A nanobody that wants to hold this site has to satisfy two kinds of surface at once. One part is a strand edge with greasy side chains and free backbone groups; the other is a set of loops where proline and isoleucine sit close to arginines, with acidic residues nearby. Grease needs a snug fit, while charge needs the right partner. The target is a spike base protein of the RCAP_Rcc01079 family, from bacteria, and the chain shown may be only one domain of it.

Every structure and outcome here is computed, not measured, so experiments could tell a different story.

Target sequence: MAASRKPVTDSANATAPASGFAAITPHDSTDLTYVTRGVYVGGAGNIVAVDERNNPVTFTGVTAGTVLPIRVRRINSTSTTATSLVALW

Starting nanobody: QVQLQESGGGLVQAGGSLRLSCAASGSDISGDVAGWYRQAPGKQREFVAISQLELEIYAGSVKGRFTISRDNAKNTVYLQMNSLEPEDTAVYYCNVLDDDDNYWGQGTQVTVSA

In silico complex, binder last:
């Protein structure tokens, strides 16, 4: 399966409900199909999220049940310990 | 188009406090996601705090010590940093997500001496 590096930009405003969702499988080089507007965290832990400009940012100690309102192109597997992540777009 | 200007950084002794400000211009950011991130030399940029409306989310390492807040009349986001530790030393960046784009400030240096 080929990794996608060209996420589809969602044009809905920042407060609009998500139009889709899917489980995230973290991967160090494979981008999500779509850039998120949010990330649901089902299991607490750390997250290394890569933004649209390919800059990684570490989110340390994210609690379960959190929805991070962030635009993410990829979640790296290295150093990500949070589980049950769901992309919202 | 949003432009962000951080201020309030500086040198402070461990245990001390600083308040960072992020003044936005070009657009009203009151409904947007705004946040603070930091980067120490040789380290990856790290999430500190995010605010959207009533939502406040903090990194575990700063929870209870840092408070994000807003003054919508001034179109400004703040980070109150208390009980500072040498490990908090970094360049602190303001971030705003609007409908189409992701805006960053230039950063303000915070240095916490032992």
């Amino acid at each position: 399966m080929a990794a996608s590096r060209k996420p589809v930009t969602d044009s809905a405003n920042a407060t609009a409900p998500a139009s889709g969702f899917a489980a995230i499988t973290p991967h160090d080089s494979t981008d999500l199909t779509y850039v998120t507007r949010g990330v649901y965290v089902g299991g607490a832990g750390n997250i290394v999220a890569v933004d649209e400009r390919n800059n990684p940012v570490t989110f340390t100690g994210v609690t379960a049940g959190t929805v991070l309102p962030i635009r993410v192109r990829r979640i790296n597997s290295t150093s990500t310990t949070a589980t049950s992540l769901v992309a919202l777009w | 188009q949003v432009q962000l200007q951080e201020s309030g950084g500086g040198l402070v002794q461990a245990g001390g406090s600083l308040r960072l400000s992020c003044a936005a211009s070009g657009s009203d950011i009151s409904g947007d996601v705004a946040g603070w991130y930091r980067q120490a030399p040789g380290k990856q940029r790290e999430f500190v705090a995010i605010s959207q409306l009533e939502l406040e989310i903090y990194a575990g390492s700063v929870k209870g010590r840092f408070t994000i807040s807003r003054d919508n009349a001034k179109n400004t986001v703040y980070l109150q940093m208390n009980s500072l530790e040498p490990e908090d030393t970094a360049v602190y960046y303001c971030n705003v997500l609007d409908d189409d784009d992701n805006y960053w400030g230039q950063g303000t240096q915070v240095t916490v001496s032992a």

Residues are numbered sequentially along each chain, not by an antibody scheme. In the starting model, the binder's framework residues Tyr37, Gln44, Arg45 and Phe47 line up along the target strand at Val57, Thr58 and Phe59. Binder Val33, Ile50 and Leu55 gather on the target's Pro69, Ile57 covers target Thr66 and Leu68, and the CDR3 acids Asp98, Asp99 and Asp101 reach toward target Arg71. This design is the first baseline, and each candidate is compared with the best design so far.

Real talk, is the pair of edits Ile50 to Val and Leu97 to Gly bad news for binding?

Prediction: Yes, binding suffers badly, and the baseline stays. Ile50, in CDR2, rests against the target's Pro69, while Leu97, in CDR3, only grazes target Pro69, Ile70 and Arg71. In the candidate, neither new residue is placed with confidence. Gly has no side chain to offer a greasy patch, which may contribute, but the pair can't be split here.

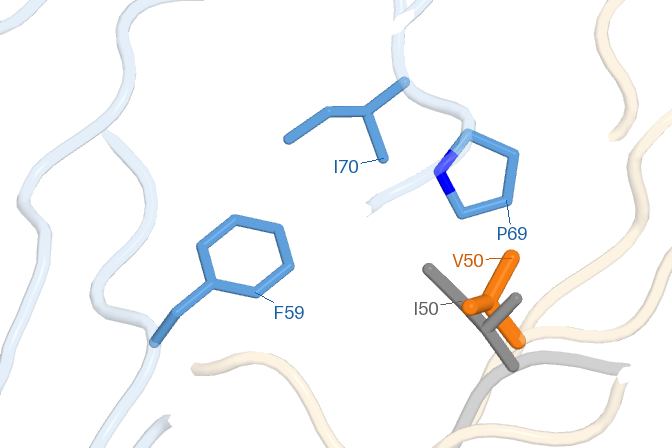
Ile50 to Val, with the old side chain in gray, the new one in orange and the target's Phe59, Pro69 and Ile70 in blue. These views use one predicted model apiece and draw its polar contacts as dashes; the description keeps to bonds found in a majority of the models.

True or false: relative to the baseline, Leu97 to Ser would favor binding to the target.

Prediction: False; binding would be about unchanged, and Leu97 stays in the baseline. Leu97 has only light contact with the target's Pro69, Ile70 and Arg71, and Ser97 keeps no steady contact at all. Elsewhere, binder Glu46 settles against target Thr58. Since the Leu was contributing little contact, its loss plausibly costs little.

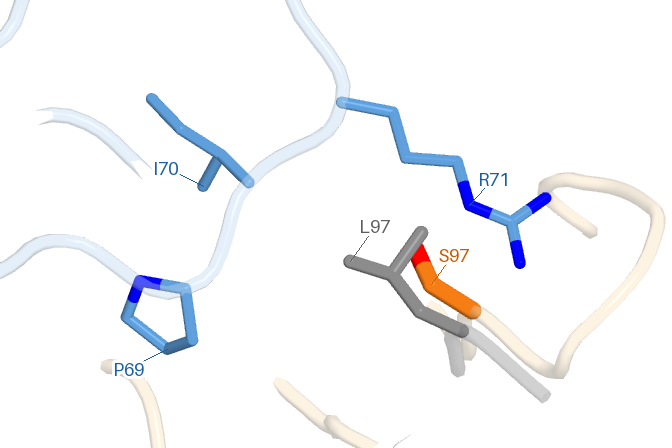
Leu97 to Ser, beside the target's Pro69, Ile70 and Arg71.

Does Ile57 to Phe confer improved recognition of the target?

Prediction: No, recognition worsens by a wide margin, and the edit is dropped. Ile57 is a CDR2 residue whose side chain lies on the target's Thr66 and Leu68. With Phe57 the model no longer commits to a placement. The larger, flat ring may not fit where the branched Ile does.

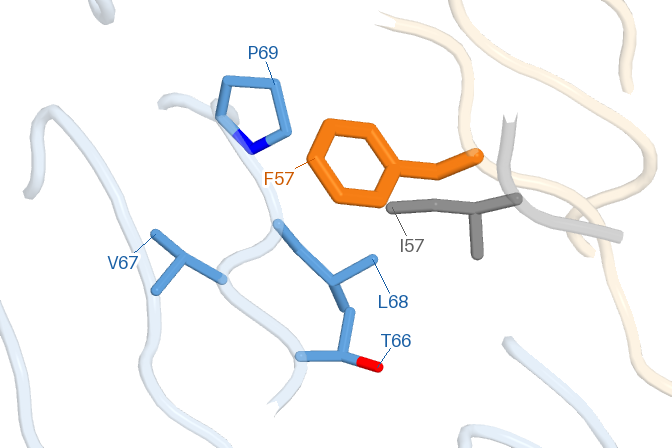
Ile57 to Phe, near the target's Thr66, Val67, Leu68 and Pro69.

Real talk, is Leu55 to Phe bad news for binding?

Prediction: Yes, binding drops sharply, so Leu55 remains. This CDR2 residue sits against the target's Pro69, a greasy contact that suits Leu. Phe is greasy too, yet the candidate's pose is not trustworthy. Greasiness alone evidently isn't enough in the model, and the ring's extra bulk is a likely culprit.

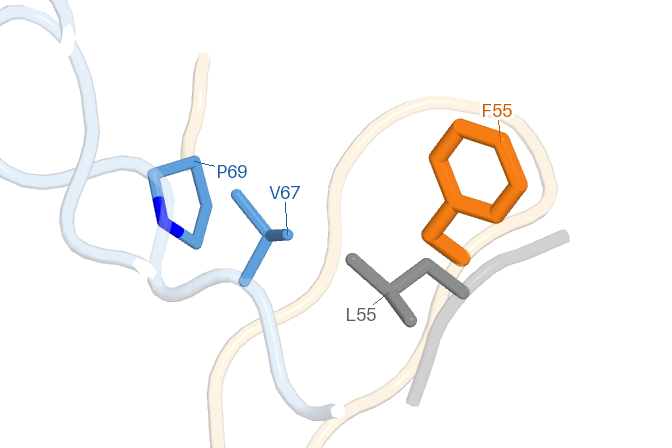
Leu55 to Phe, near the target's Val67 and Pro69.

True or false: relative to the baseline, Val33 to Ile would favor binding to the target.

Prediction: False; it would strongly disfavor binding, and Val33 is kept. Val33 is the CDR1 contribution to the cluster around the target's Pro69. Ile adds just one carbon, but the model loses its confident view of the interface. That hints at little spare room here, though the contacts alone don't prove it.

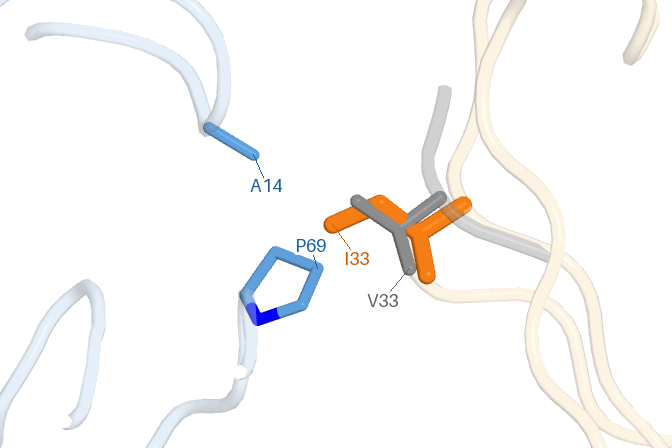
Val33 to Ile, near the target's Ala14 and Pro69.

Does the pair Asp100 to Asn and Asp101 to Thr confer improved recognition of the target?

Prediction: No, recognition is far worse, and neither edit is kept. Both residues are in CDR3. Asp100 lightly touches the target's Arg71, and Asp101 hydrogen-bonds to it through its own backbone. The candidate has no reliable contacts at either position. Together the edits remove two negative charges near a positive arginine, a plausible cost, but which edit matters more is unknown.

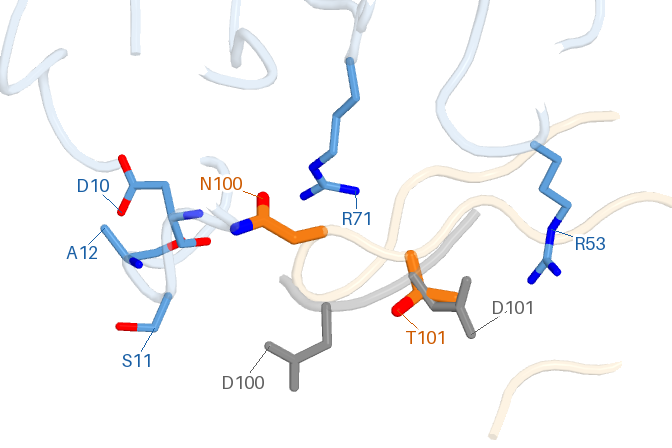
Asp100 to Asn and Asp101 to Thr, laid onto the earlier design's pose, with the target's Asp10, Ser11, Ala12, Arg53 and Arg71.

Real talk, is Ile57 to Ala bad news for binding?

Prediction: Yes, very bad news: binding falls a long way, and Ile57 stays. The baseline's Ile covers the target's Thr66 and Leu68, and Ala57 has no dependable placement. Ala is greasy but small, so it probably leaves part of that surface uncovered. Phe, the larger replacement, also fares far worse at this position.

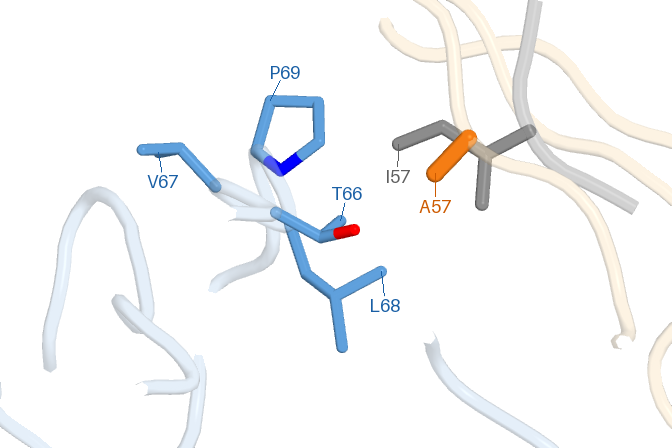
Ile57 to Ala, near the target's Thr66, Val67, Leu68 and Pro69.

True or false: relative to the baseline, Asp99 to Glu together with Asn102 to Tyr would favor binding to the target.

Prediction: True, and both edits carry forward. In CDR3, Asp99 touches the target's Asn13, and hydrogen-bonds to the backbone of Ala14 with its side chain and to Arg71 with its backbone. Glu99 keeps only a light touch on Arg71. Tyr102 more than fills the quiet spot left by Asn102, which merely grazed target Asp51: it lies against Arg71 and hydrogen-bonds to that residue's backbone. Tyr's mix of ring and hydroxyl probably helps, though the pair is untested apart.

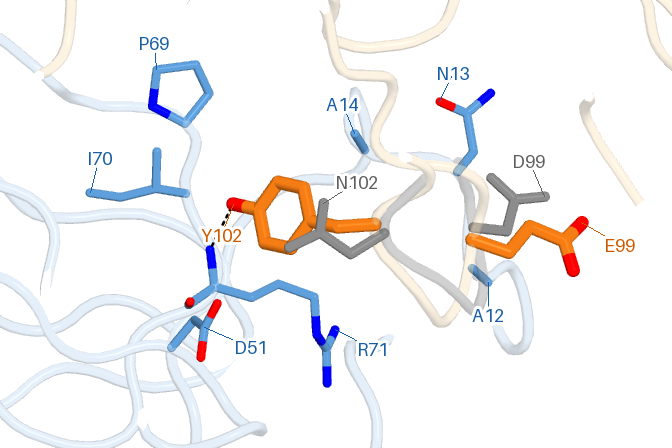
Asp99 to Glu and Asn102 to Tyr, with the target's Ala12, Asn13, Ala14, Asp51, Pro69, Ile70 and Arg71.

Does the pair Leu97 to Phe and Asp101 to Ala confer improved recognition of the target?

Prediction: No, recognition is much worse, and the baseline holds. In the new baseline, Leu97 rests on the target's Arg71 and Asp101 forms a salt bridge with target Arg53. The candidate gives no believable placement for Phe97 or Ala101. Ala can't carry the charge that pairs with Arg53, which likely hurts, but the effect of Phe97 stays hidden behind it.

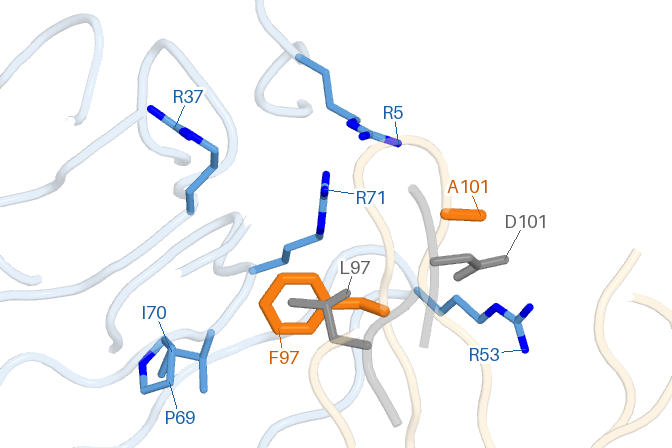
Leu97 to Phe and Asp101 to Ala, with the target's Arg5, Arg37, Arg53, Pro69, Ile70 and Arg71.

Real talk, is Ile50 to Trp bad news for binding?

Prediction: Yes, binding collapses in the model, and Ile50 stays. Ile50 shares the target's Pro69 with its binder neighbors Val33 and Leu55. Trp is much larger, and the model can't settle it. Crowding is the simplest inference.

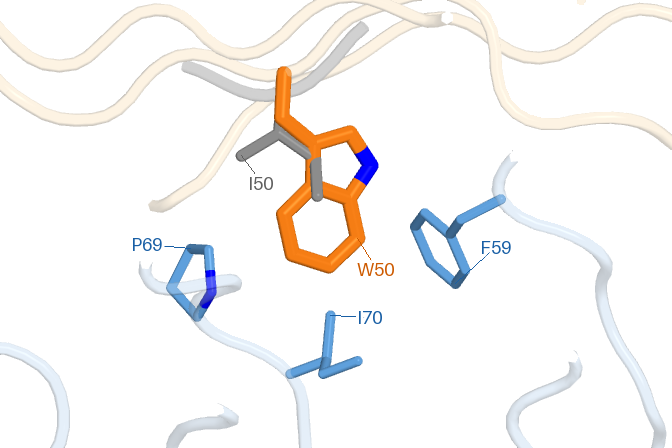
Ile50 to Trp, near the target's Phe59, Pro69 and Ile70.

True or false: relative to the baseline, Asp100 to Met together with Tyr102 to Trp would favor binding to the target.

Prediction: False; the pair would strongly disfavor binding, and both are dropped. Asp100 lightly touches the target's Glu52 and Arg71, while Tyr102 lies on Arg71 and hydrogen-bonds to its backbone. Neither replacement is confidently positioned. Met gives up a negative charge and Trp lacks Tyr's hydroxyl; either may matter, and the candidate can't say which.

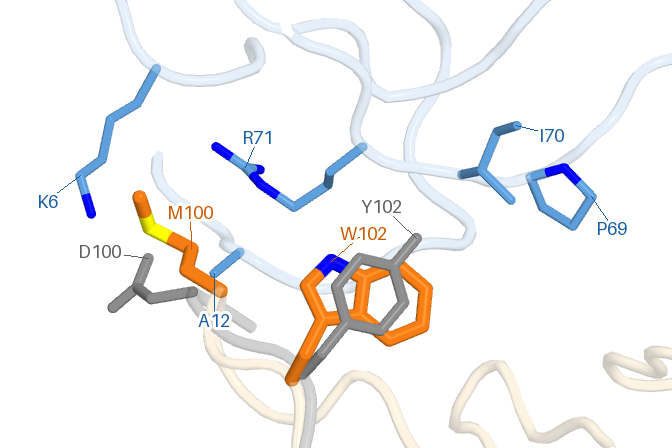
Tyr102 to Trp and Asp100 to Met, laid onto the earlier design's pose, with the target's Lys6, Ala12, Pro69, Ile70 and Arg71.

Does the pair Ala59 to Pro and Tyr102 to Phe confer improved recognition of the target?

Prediction: No, recognition worsens, though without the collapse seen in some candidates, and the baseline is unchanged. Phe102 shifts onto the target's Asp51 and Arg53, with a backbone hydrogen bond to Arg53, but the side-chain hydrogen bond to Arg71's backbone is gone, as expected without the hydroxyl. Pro59, in CDR2, still only brushes target Thr60, plus Gly61, and neighboring binder Gly60 loses its backbone pairing with Thr60. Phe47, Ile50 and Leu97 pick up new greasy contacts that don't make up the difference. Either edit could be to blame.

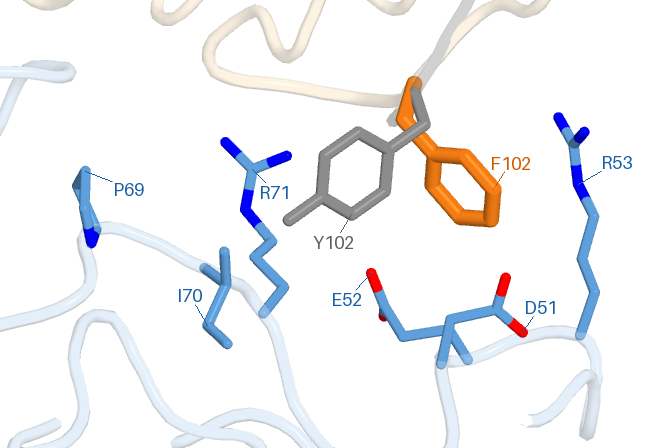
Tyr102 to Phe, with the target's Asp51, Glu52, Arg53, Pro69, Ile70 and Arg71.

Real talk, is Ile57 to Tyr bad news for binding?

Prediction: Yes, binding gets worse, and Ile57 is kept. Tyr57 holds on to the target's Thr66, adds Pro69 and hydrogen-bonds to the backbone of Val67, but it gives up Leu68. Binder Gln52 moves onto Pro69 while Leu55 leaves it. A larger, more polar side chain seems to reshuffle this greasy patch rather than strengthen it.

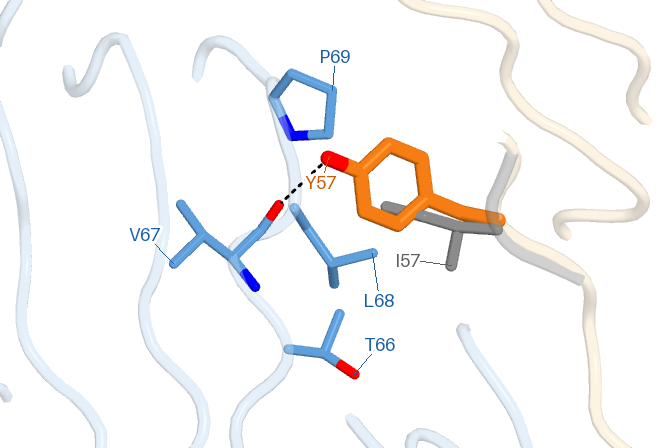
Ile57 to Tyr, near the target's Thr66, Val67, Leu68 and Pro69.

True or false: relative to the baseline, Ile57 to Leu would favor binding to the target.

Prediction: False; it would disfavor binding, so Ile57 survives again. Leu57 touches the same target residues as Ile57, Thr66 and Leu68, and is the same size and just as greasy. The listed contacts don't explain the loss. The difference in branching may matter, but that is only a guess.

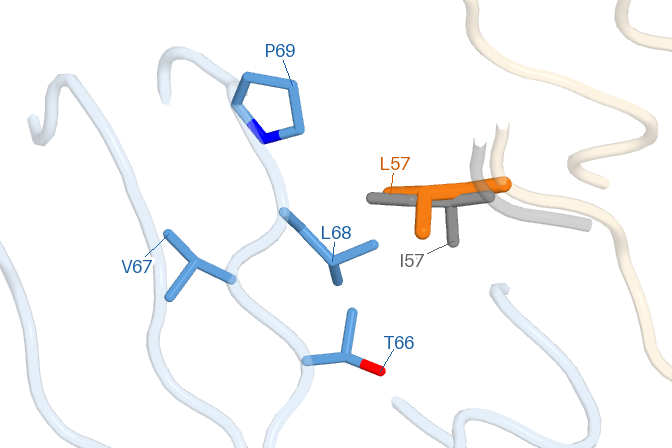
Ile57 to Leu, near the target's Thr66, Val67, Leu68 and Pro69.

Does Leu97 to Trp confer improved recognition of the target?

Prediction: Yes, recognition improves, and Trp97 joins the baseline. Where Leu97 touched only the target's Arg71, Trp97 spreads over Ala14, Arg37, Pro69, Ile70 and Arg71, and its side chain hydrogen-bonds to Pro69's backbone. Nearby, binder Gln52 gains a hydrogen bond to Ala14's backbone, Leu53 meets Thr15, and Tyr102 bonds to Asp51. There are costs: Asp101 loses its salt bridge with Arg53, Gly60 its pairing with Thr60, and Ile57 its touch on Thr66. A broad aromatic surface plausibly suits this mix of grease and arginine.

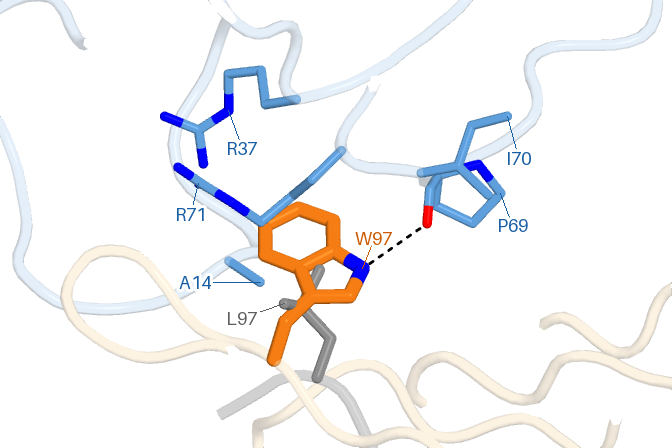
Leu97 to Trp, with the target's Ala14, Arg37, Pro69, Ile70 and Arg71.

Real talk, is Ile50 to Val, this time on its own, bad news for binding?

Prediction: No, good news: binding rises, and Val50 is carried forward. The contact is the same before and after, a greasy touch on the target's Pro69, so the contacts don't explain the gain. Val is slightly smaller, which may ease the fit. The earlier failure of this edit came alongside Gly97 and in a different baseline, so it was never a clean verdict on Val50.

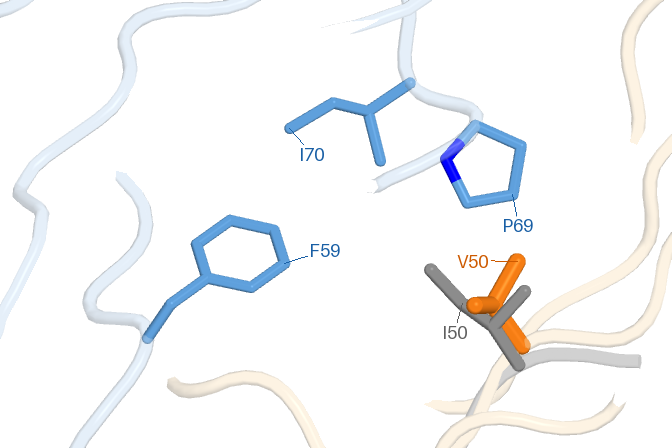
Ile50 to Val, near the target's Phe59, Pro69 and Ile70.

True or false: relative to the baseline, Asp100 to Gln together with Tyr102 to Glu would favor binding to the target.

Prediction: False; it would strongly disfavor binding, and neither edit stays. Tyr102 is by now a busy residue, touching the target's Asp51, Glu52, Arg53 and Arg71, with a side-chain hydrogen bond to Asp51 and a backbone one to Arg53. Asp100 only skims Arg5. The candidate's replacements have no firm placement. Glu102 would bring negative charge close to Asp51 and Glu52, a likely problem, but Gln100 can't be cleared.

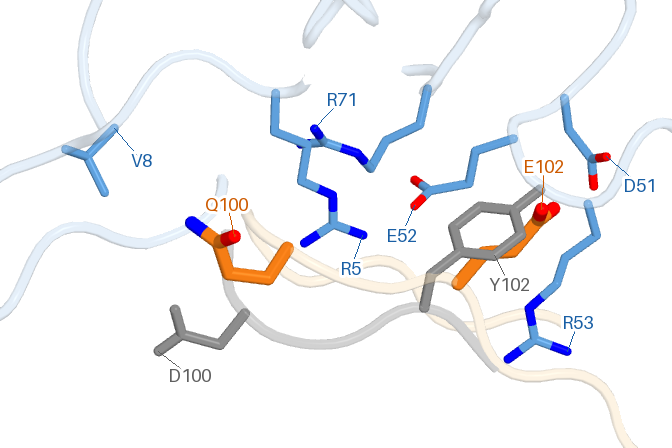
Tyr102 to Glu and Asp100 to Gln, laid onto the earlier design's pose, with the target's Arg5, Val8, Asp51, Glu52, Arg53 and Arg71.

Does the pair Gln52 to Tyr and Glu99 to Asp confer improved recognition of the target?

Prediction: No, recognition is far worse, and the baseline keeps Gln52 and Glu99. Glu99 now forms salt bridges with the target's Arg37 and Arg71, lies on Ala12 and Asn13, and hydrogen-bonds to Arg5 through its backbone. Asp99 keeps only faint contact with Asn13, Arg37 and Arg71; its shorter side chain may not reach as well. Tyr52 hydrogen-bonds to the backbones of Ala14 and Thr15 but leaves Pro69. The shares of the two edits remain unresolved.

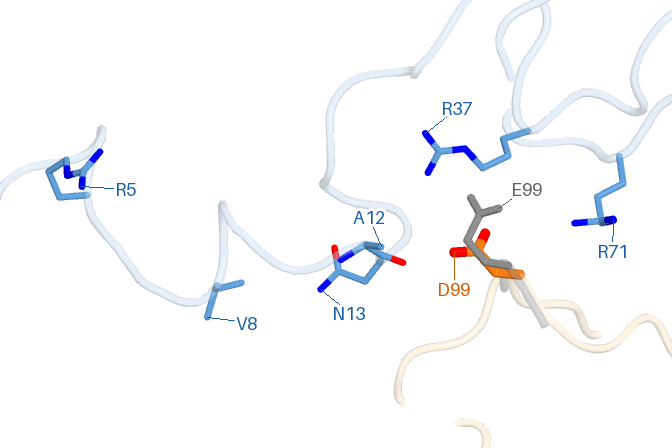
Glu99 to Asp, with the target's Arg5, Val8, Ala12, Asn13, Arg37 and Arg71.

The best design overall is therefore the baseline with Val50, Trp97, Glu99 and Tyr102, and it is predicted to bind far better than the starting nanobody.

Best design: QVQLQESGGGLVQAGGSLRLSCAASGSDISGDVAGWYRQAPGKQREFVAVSQLELEIYAGSVKGRFTISRDNAKNTVYLQMNSLEPEDTAVYYCNVWDEDDYYWGQGTQVTVSA

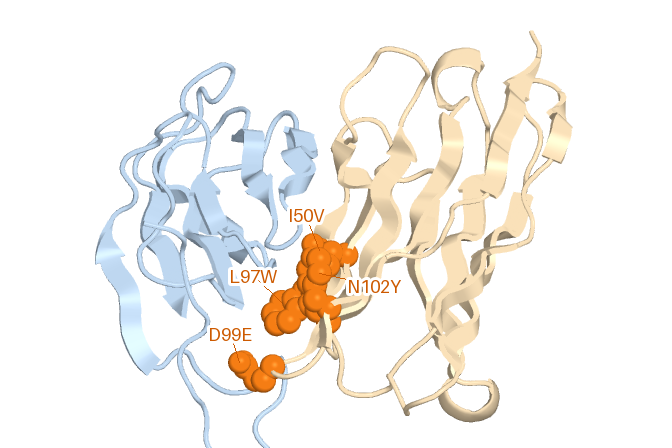
The whole complex, with the target in pale blue, the binder in pale orange and the side chains that differ from the start as orange spheres.

So what does this target want from a binder? The predictions favor a compact greasy cluster on the target's Pro69: Val at 33, Val at 50 and Leu at 55. Bulkier side chains tried alone there (Ile33, Trp50, Phe55) all fare far worse. Position 57 favors Ile over the target's Leu68; Phe, Ala, Tyr and Leu all lose ground, so it is a poor place to experiment.

In CDR3, position 97 favors a broad aromatic. Trp gains where Ser makes no difference, while Phe and Gly were tried only alongside other edits. Position 102 favors Tyr, which combines a ring with a hydroxyl among the target's Asp51, Arg53 and Arg71; Phe, Trp and Glu all appear in losing pairs. Position 99 favors an acid facing Arg37 and Arg71, with Glu looking better than Asp, though both comparisons came with a second edit.

The acids at 100 and 101 look worth keeping, with the same caution, since they were never changed alone. The framework residues along Val57, Thr58 and Phe59 were not edited at all, so the models show them in contact but leave their importance untested. What the predictions advise against is extra bulk around Pro69, and giving up negative charge near the arginines.